User: One loop proline, the second of an adjacent pair, touches both chains of my starting antibody Fv. It belongs to the target, a TfoX N-terminal domain-containing protein from Actinomycetes.

Target: MAYDEQLAARVRELVPPGTAETRMFGGLAFMVNTHMALSLSGDGLLVRVDDPEAAAARGAEEMRMGERVMTGFMRVPAAALATDDALAGWVGPAVAEAQATPPKVRKTPKTPRRPKGSDKNG

Starting Fv: VH: EVQLQQSGVELVRAGSSVKMSCKASGYTITLPYMNWVKQRPGQGLEWIGYNHPLLRKEAYNEKFKGKTTLTVDKSSSTAYMQLRSLTSEDSAVYFCARYRQGEENGVKMYWGQGTTLTVSS VL: DIQMTQIPSSLSASLGDRVSISCRASQDVDDFYNWYQQKPDGTIKLLIYFTDRLQSGVPSRFSGSGSGTDYSLTISNLEQEDIATYFCQQITYPTYTFGGGTKLEIK

This is the structural model for those sequences.
Amino acid sequence: MAYDEQLAARVRELVPPGTAETRMFGGLAFMVNTHMALSLSGDGLLVRVDDPEAAAARGAEEMRMGERVMTGFMRVPAAALATDDALAGWVGPAVAEAQATPPKVRKTPKTPRRPKGSDKNG
Amino acid sequence: EVQLQQSGVELVRAGSSVKMSCKASGYTITLPYMNWVKQRPGQGLEWIGYNHPLLRKEAYNEKFKGKTTLTVDKSSSTAYMQLRSLTSEDSAVYFCARYRQGEENGVKMYWGQGTTLTVSS
Amino acid sequence: DIQMTQIPSSLSASLGDRVSISCRASQDVDDFYNWYQQKPDGTIKLLIYFTDRLQSGVPSRFSGSGSGTDYSLTISNLEQEDIATYFCQQITYPTYTFGGGTKLEIK
């Protein structure tokens, strides 16, 4: 399984209206203001942070792409996401940081829309 | 089943304040983006703002900044909108609406029945 | 802010007709676009979300289409219960603006 479906449902309660969801790297990315605010992979989160040292003090871990540290993002393990308050504490700032970052200038066509989805909640 | 039940008709004097309610059932009120919308008689819909209590986030349409305060009481599962310094321009029906993000970019709003506010001189 | 221009403001048609309502956004809204029905008693319900997805319980005679800045709602085979005012809405961070509405009457 590429990501935790129950965690995705919990994140959907926290992201602002109009957040685009994109499958990426075998997981699910949440795009805010043209930027990735967070993504789900395995049982945890990869979240945008503006202060890696403060995030590490809260239990976040460096994320690496091969030998390089992934700049601006950190991994939060499932144990740190058990309560809604804990999850909100990671998702809220990540969304805010993406919202504060100037949007990307689009030079290529939009990502093709996925096939029509079903309404599982209603 | 998710339901939003709004307070009834409000008749208030110009210059005063009013606080109207939106009681939620069928979900946890602290988790959604709770939106508020204004509709003047015979006119369109105007987005006021939202509140997300768990995230401690609020956003307002610039036209309503300073005019409105959005709050939530967790213990009663009730969202509130306060309007201050009332004038006849504030006479309208006010709706609460819950945001729901579904899979694959599904974004839906679900509506309360509306509260009618009449501001008298 | 994103402005929403909805046309027409009112519409009169006969039972069984096919009608279309247009909305134009002042900028691309990436298909985050909903349609609502407001019945004469004032109640509002969602018809279409994300441009062309039909909300559960809504008759299939309602359909949505569009992309970029231009969107439409089509109602086929009009019935008496379709007497209502219809609104479009864009849901693009950070604002959620509505069209001006279309009042539908059946002659």
């Amino acid at each position: 399984m590429a990501y935790d479906e129950q965690l995705a449902a919990r994140v959907r309660e926290l992201v602002p209206p109009g957040t685009a969801e994109t499958r990426m790297f075998g997981g699910l990315a949440f795009m805010v203001n043209t930027h990735m605010a967070l993504s789900l992979s395995g049982d945890g989160l990869l979240v945008r942070v503006d202060d890696p040292e403060a995030a590490a003090a809260r239990g976040a871990e460096e994320m690496r792409m091969g030998e390089r540290v992934m700049t601006g993002f950190m991994r939060v393990p499932a144990a740190a996401l058990a309560t809604d308050d804990a999850l909100a504490g990671w998702v809220g700032p990540a969304v805010a940081e993406a919202q504060a970052t100037p949007p990307k200038v689009r030079k290529t066509p939009k990502t093709p829309r996925r096939p029509k989805g079903s309404d599982k909640n209603g | 089943e998710v339901q939003l039940q709004q307070s009834g008709v409000e008749l208030v004097r110009a210059g005063s304040s009013v606080k109207m309610s939106c009681k939620a059932s069928g979900y946890t009120i602290t988790l959604p983006y709770m939106n508020w919308v204004k509709q003047r008689p015979g006119q369109g819909l105007e987005w006021i703002g939202y509140n997300h209590p768990l995230l401690r986030k609020e956003a307002y349409n610039e036209k309503f900044k300073g005019k409105t305060t959005l709050t939530v009481d967790k213990s009663s599962s009730t969202a509130y909108m306060q309007l201050r310094s009332l004038t006849s321009e504030d006479s309208a029906v006010y709706f609460c609406a819950r945001y729901r993000q579904g899979e694959e970019n599904g974004v839906k709003m679900y509506w309360g029945q509306g509260t009618t506010l009449t501001v008298s001189s | 802010d994103i402005q929403m221009t909805q046309i027409p403001s009112s519409l009169s048609a006969s039972l069984g007709d096919r009608v279309s309502i247009s909305c134009r956004a002042s900028q691309d809204v990436d298909d985050f676009y909903n349609w609502y029905q407001q019945k004469p008693d004032g109640t509002i319900k969602l018809l279409i979300y994300f441009t062309d997805r039909l909300q559960s319980g809504v008759p299939s005679r309602f359909s949505g289409s569009g992309s970029g800045t231009d969107y439409s709602l089509t109602i086929s085979n009009l019935e008496q219960e379709d007497i209502a005012t219809y609104f479009c809405q864009q849901i693009t961070y950070p604002t959620y603006t509505f069209g001006g509405g279309t009042k539908l009457e059946i002659k």

Advisor: That is Pro17. H: and L: mark the antibody's heavy and light chains, each numbered sequentially; unprefixed residues are the target's. All structures and binding effects here are computed, not measured. Each design is compared with the parent sequence, the best so far.

User: In what direction, if any, would H:M109W move binding?

Advisor: Upward, by prediction, so it enters the parent sequence. Neither side chain at this CDR-H3 position touches the target steadily, suggesting an indirect effect. H:Leu31 and H:Arg100 now reach Glu13 and H:Tyr99 reaches Pro16, although H:Val107 leaves Pro17.

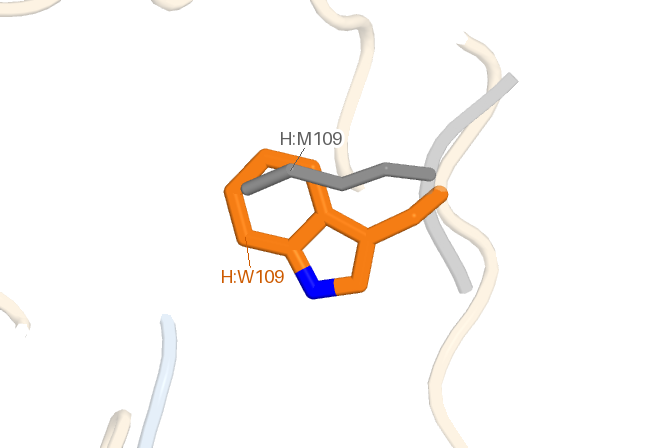
H:M109W, old side chain gray and new orange; target residues, blue in other close-ups, are too distant to appear. In every panel, a dashed line is a polar contact in that particular model; some don't hold up in repeat predictions, and the text doesn't count them.

User: Does H:Y99L + H:Q101E + L:D28W weaken or strengthen binding?

Advisor: It sharply weakens predicted binding, and the antibody shifts. Leucine loses the tyrosine's contact with Pro16 and Pro17. Glutamate loses the glutamine's hydrogen bonds to Arg12, Thr19 and Glu21, perhaps repelled by Glu21. L:Trp28 trades a Lys110 salt bridge for contact with Pro109.

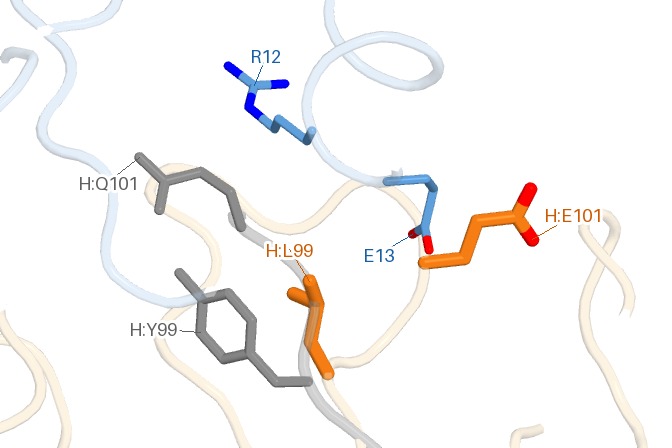
H:Q101E and H:Y99L with Arg12 and Glu13, the old binder overlaid on the new pose.

User: Rate H:L54E + H:R100S + L:Y49I + L:F50Y: helps, hurts, or neutral?

Advisor: It hurts badly in the model. H:Leu54 in CDR-H2 lies against Asp84, Asp85 and Ala88; glutamate instead brings negative charge beside Asp85. H:Ser100 gives up the Glu13 salt bridge, so both swaps plausibly suit this acidic surface poorly. L:Tyr50 only grazes Arg113, and L:49 makes no steady contact either way.

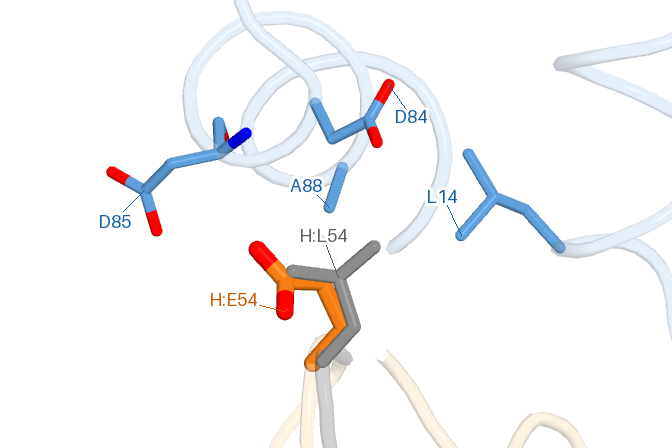
H:L54E with Leu14, Asp84, Asp85 and Ala88.

User: Which direction does binding move with H:Y33W + H:Q101L + L:F32L + L:D52S?

Advisor: Downward, the prediction says, with the antibody repositioned. H:Trp33 adds a hydrogen bond to Val15's backbone, but H:Leu101, though well nestled, cannot make glutamine's side-chain hydrogen bonds. L:Leu32 loses most of the phenylalanine's coverage of Gly18 through Ala20. L:52 has no steady partner before or after.

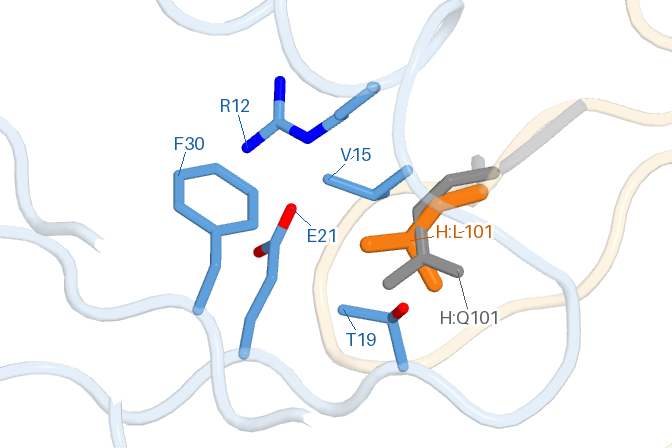
H:Q101L with Arg12, Val15, Thr19, Glu21 and Phe30.

User: Where, if anywhere, would H:L55I + H:R98Y + L:D30T move binding?

Advisor: Downward, as modelled, and the placement changes. H:Ile55 keeps Ala88 but exchanges Leu14 for Gly92. H:Tyr98 replaces a salt bridge to Glu13 with a hydrogen bond, and L:Thr30 loses the bridge to Arg106. Either the altered shape or the lost charge pairing could be responsible.

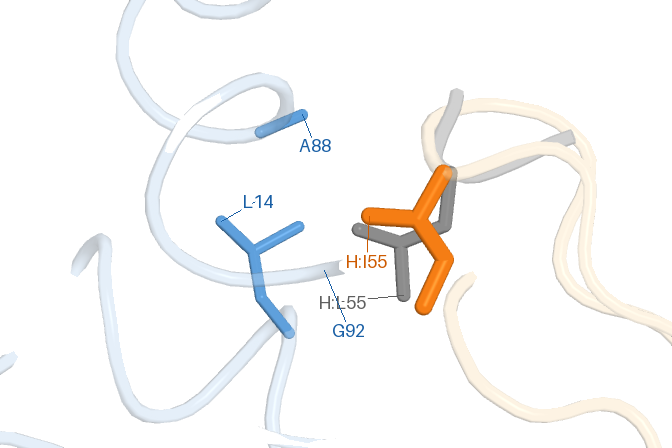
H:L55I with Leu14, Ala88 and Gly92.

User: Does H:P32D + H:N105Q + L:F32L weaken or strengthen binding?

Advisor: It greatly weakens predicted binding, and the model finds no reliable placement, so new contacts cannot be read. In the parent sequence, H:Pro32 brushes Glu13, H:Asn105 hydrogen-bonds to Glu21's backbone, and L:Phe32 covers Gly18 through Ala20. An aspartate near Glu13 is one possible problem.

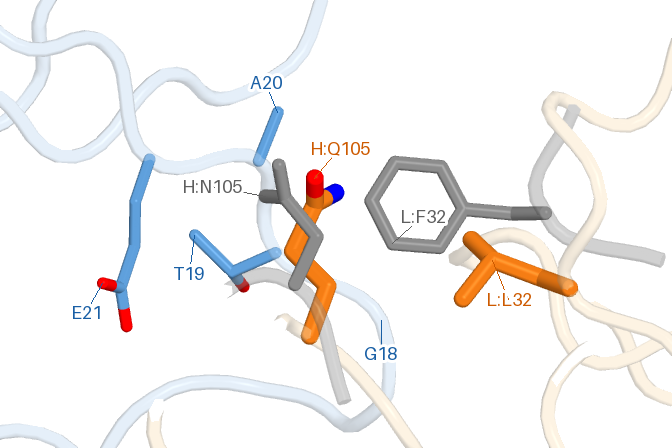
H:N105Q and L:F32L with Gly18, Thr19, Ala20 and Glu21.

User: Rate H:L55W + L:D28T + L:T92I: helps, hurts, or neutral?

Advisor: It is predicted to hurt a great deal. Tryptophan leaves Leu14 and Ala88 for Gly92 and Pro93, and the antibody shifts, suggesting a poor fit where leucine sits. L:Thr28 loses the Lys110 salt bridge, while L:Ile92 gains firmer contact with Gly18.

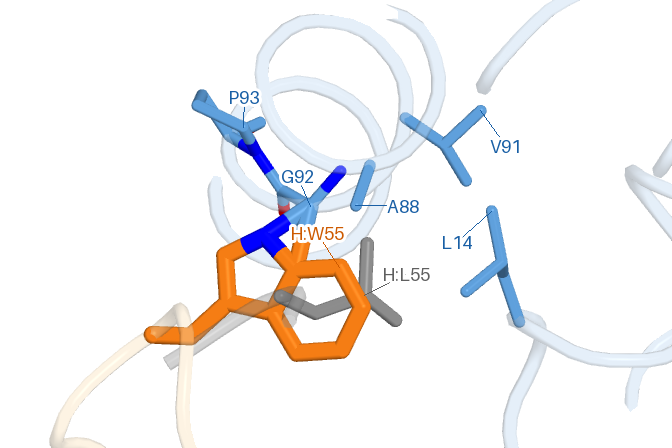
H:L55W with Leu14, Ala88, Gly92 and Pro93, the old binder overlaid on the new pose.

User: Which way does binding move with H:L31F + H:Y50F + H:L55D + L:D28V?

Advisor: Steeply downward in the prediction. H:Phe31 and H:Asp55 lose their leucines' contacts; aspartate is probably a poor partner for nonpolar Leu14 and Ala88. As the antibody moves, H:Leu54 also leaves Asp84 and Asp85. H:Phe50 settles against Pro17, and L:Val28 touches Arg106 in place of the Lys110 bridge.

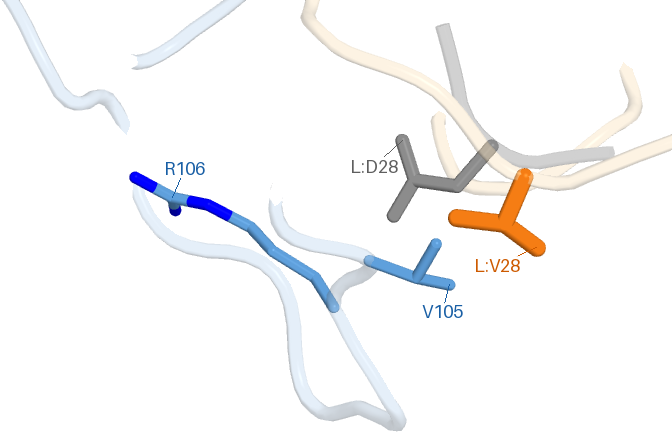
L:D28V with Val105 and Arg106, the old binder overlaid on the new pose.

User: In what direction, if any, would H:P32S + H:Y33W + L:Y93Q move binding?

Advisor: Upward, as computed, and all three join the parent sequence. In CDR-H1, serine hydrogen-bonds to Glu13, which proline only brushes. Tryptophan keeps tyrosine's contacts from Leu14 to Pro16 and bonds to Val15's backbone as well as Leu14's. L:93 has no steady contact either way. The added bonds may explain the gain, but no swap is isolated.

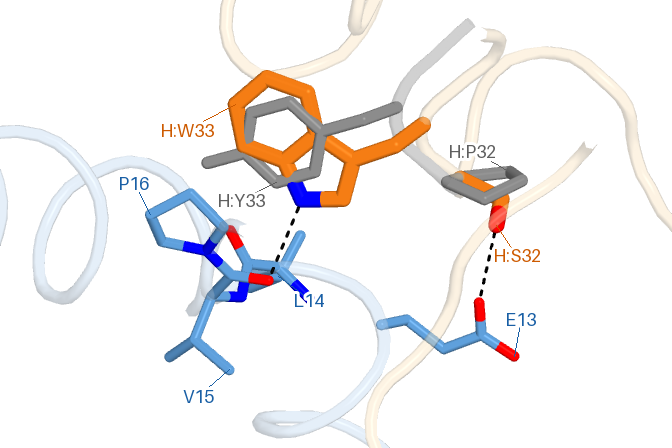
H:Y33W and H:P32S with Glu13, Leu14, Val15 and Pro16.

User: Does H:W33K + H:L54I + H:N105S + L:F32S weaken or strengthen binding?

Advisor: It weakens modelled binding severely, leaving no trustworthy arrangement. The design removes the aromatic rings covering Leu14 through Pro16 and Gly18 through Ala20, a likely cost. It also alters the residues facing Ala88 and Glu21, so blame cannot be assigned.

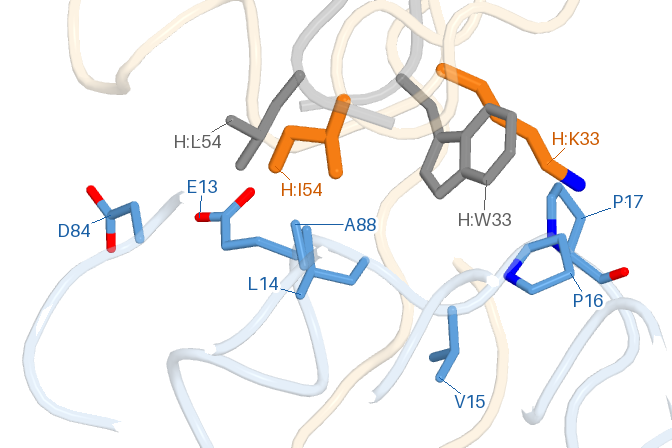
H:W33K and H:L54I overlaid on the earlier pose, with Glu13 through Pro17, Asp84 and Ala88.

User: Rate L:I91N: helps, hurts, or neutral?

Advisor: It hurts predicted binding. L:Ile91 in CDR-L3 makes a backbone-to-backbone hydrogen bond with Gly18, which disappears with asparagine. The branched side chain may help hold the backbone in position. H:Arg100's bridge to Glu13 and H:Gln101's bond to Glu21 also go, despite new backbone bonds from H:Tyr99.

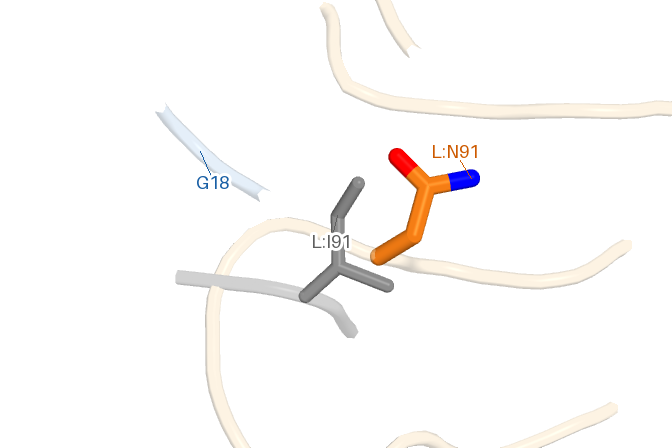
L:I91N with Gly18.

User: Which direction does binding move with H:L31D?

Advisor: Nowhere; predicted binding stays about flat, and the parent sequence keeps leucine. Aspartate replaces a contact with Asp84 by a nearby matching charge, and L:Asp30 loses its Arg106 bridge. The contacts don't explain why this is tolerated.

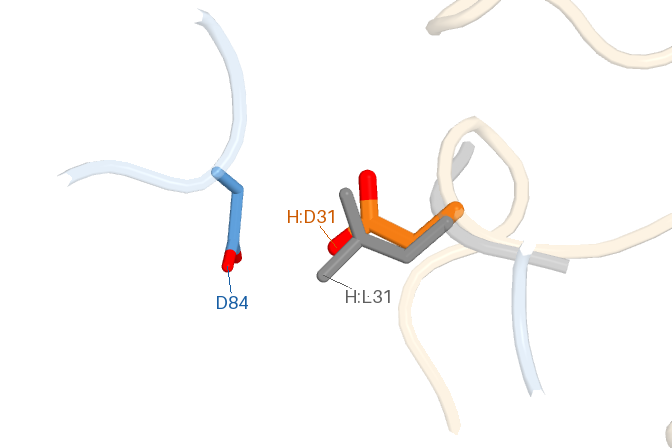
H:L31D with Asp84.

User: Where, if anywhere, would H:Q101K + L:D30F + L:I91T + L:T92L move binding?

Advisor: Upward, by prediction, making this the parent sequence. Lysine keeps contact with Arg12, Val15 and Thr19 and forms a salt bridge with Glu21. L:Phe30 gives up its charge pairing to lie against Thr34 and Arg106, while L:Leu92 newly reaches Asn33 and Pro103. L:Thr91, branched like isoleucine, preserves the Gly18 bond. The antibody also shifts, with H:Ser32 losing its Glu13 bond, so no single swap earns the credit.

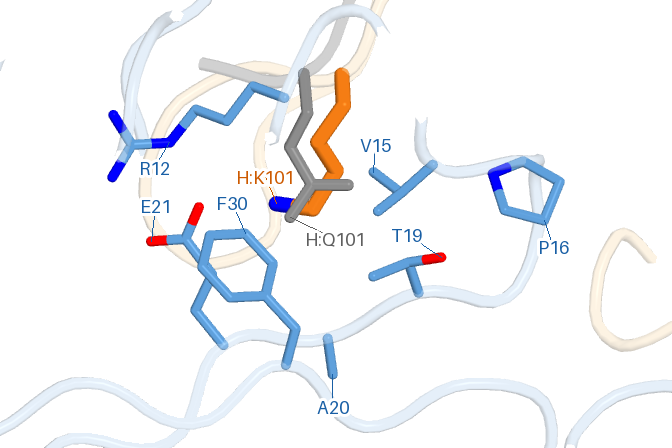
H:Q101K with Arg12, Val15, Thr19 and Glu21.

User: Does H:H52N + H:Y99L + L:Y96M weaken or strengthen binding?

Advisor: It markedly weakens computed binding, and the antibody moves. The original rings hydrogen-bond to the target's backbone: H:His52 at Glu13, H:Tyr99 at Pro16 and L:Tyr96 at Pro17. Those bonds vanish, as does L:Tyr96's to Gln99. Leucine and methionine still touch Pro17, suggesting that nonpolar contact alone is insufficient.

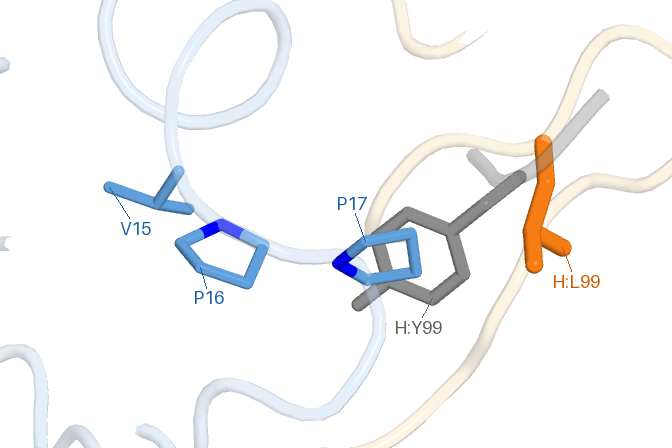
H:Y99L with Val15, Pro16 and Pro17.

User: Rate H:L55F + H:Y99W + H:K108R + L:D31E: helps, hurts, or neutral?

Advisor: It hurts heavily in the model. H:Phe55 keeps leucine's partners and adds Gly92, so its contacts show no obvious fault. H:Trp99 touches Val15 through Pro17 but lacks the bond to Pro16. H:Arg108 loses Asn121, H:Glu103 releases Lys120, and L:Glu31 pairs with Arg106 instead of Arg113. Extra bulk apparently cannot offset these losses.

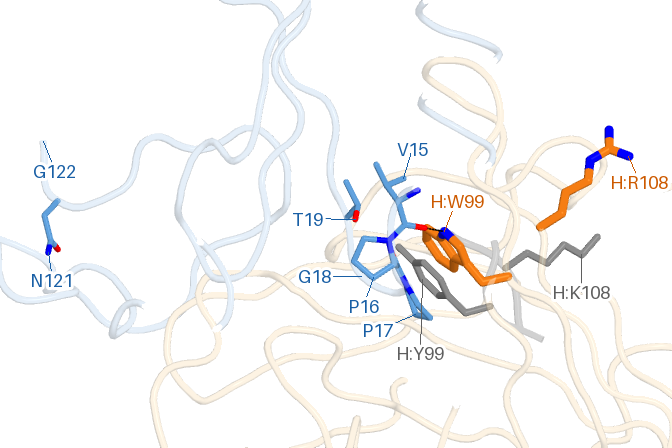
H:Y99W and H:K108R with Val15 through Thr19, Asn121 and Gly122.

User: Which design is best overall, and what does this target want?

Advisor: The best carries H:P32S + H:Y33W + H:Q101K + H:M109W + L:D30F + L:I91T + L:T92L + L:Y93Q. It is predicted to bind far better than the start, with a confidently modelled interface.

Final Fv: VH: EVQLQQSGVELVRAGSSVKMSCKASGYTITLSWMNWVKQRPGQGLEWIGYNHPLLRKEAYNEKFKGKTTLTVDKSSSTAYMQLRSLTSEDSAVYFCARYRKGEENGVKWYWGQGTTLTVSS VL: DIQMTQIPSSLSASLGDRVSISCRASQDVFDFYNWYQQKPDGTIKLLIYFTDRLQSGVPSRFSGSGSGTDYSLTISNLEQEDIATYFCQQTLQPTYTFGGGTKLEIK

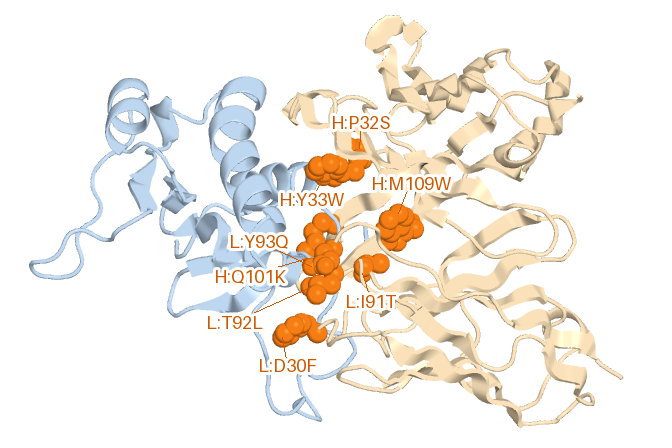
The final complex, target pale blue and binder pale orange, with side chains that differ from the start as orange spheres.

The predictions favor surrounding the target's Glu13 to Ala20 stretch with rings, several of which also hydrogen-bond to its backbone: H:Trp33, H:His52, H:Tyr99 and L:Tyr96, alongside L:Phe32. H:Trp109, now against Pro17, is the only gain isolated to one swap.

They also favor leucines at H:54 and H:55 against Ala88 and its surroundings, lysine or glutamine at H:101 facing Glu21, and threonine or isoleucine at L:91 beside Gly18. Hydrophobic L:30 and L:92 suit the edge near Asn33 and Thr34, while L:Asp28 and L:Asp31 pair with the basic tail.

The predictions argue against asparagine at L:91 and, less certainly because the swaps come in groups, against acids at H:54, H:55 or H:101, reshaping H:Leu55, replacing H:Tyr99, or stripping the rings from around the proline loop.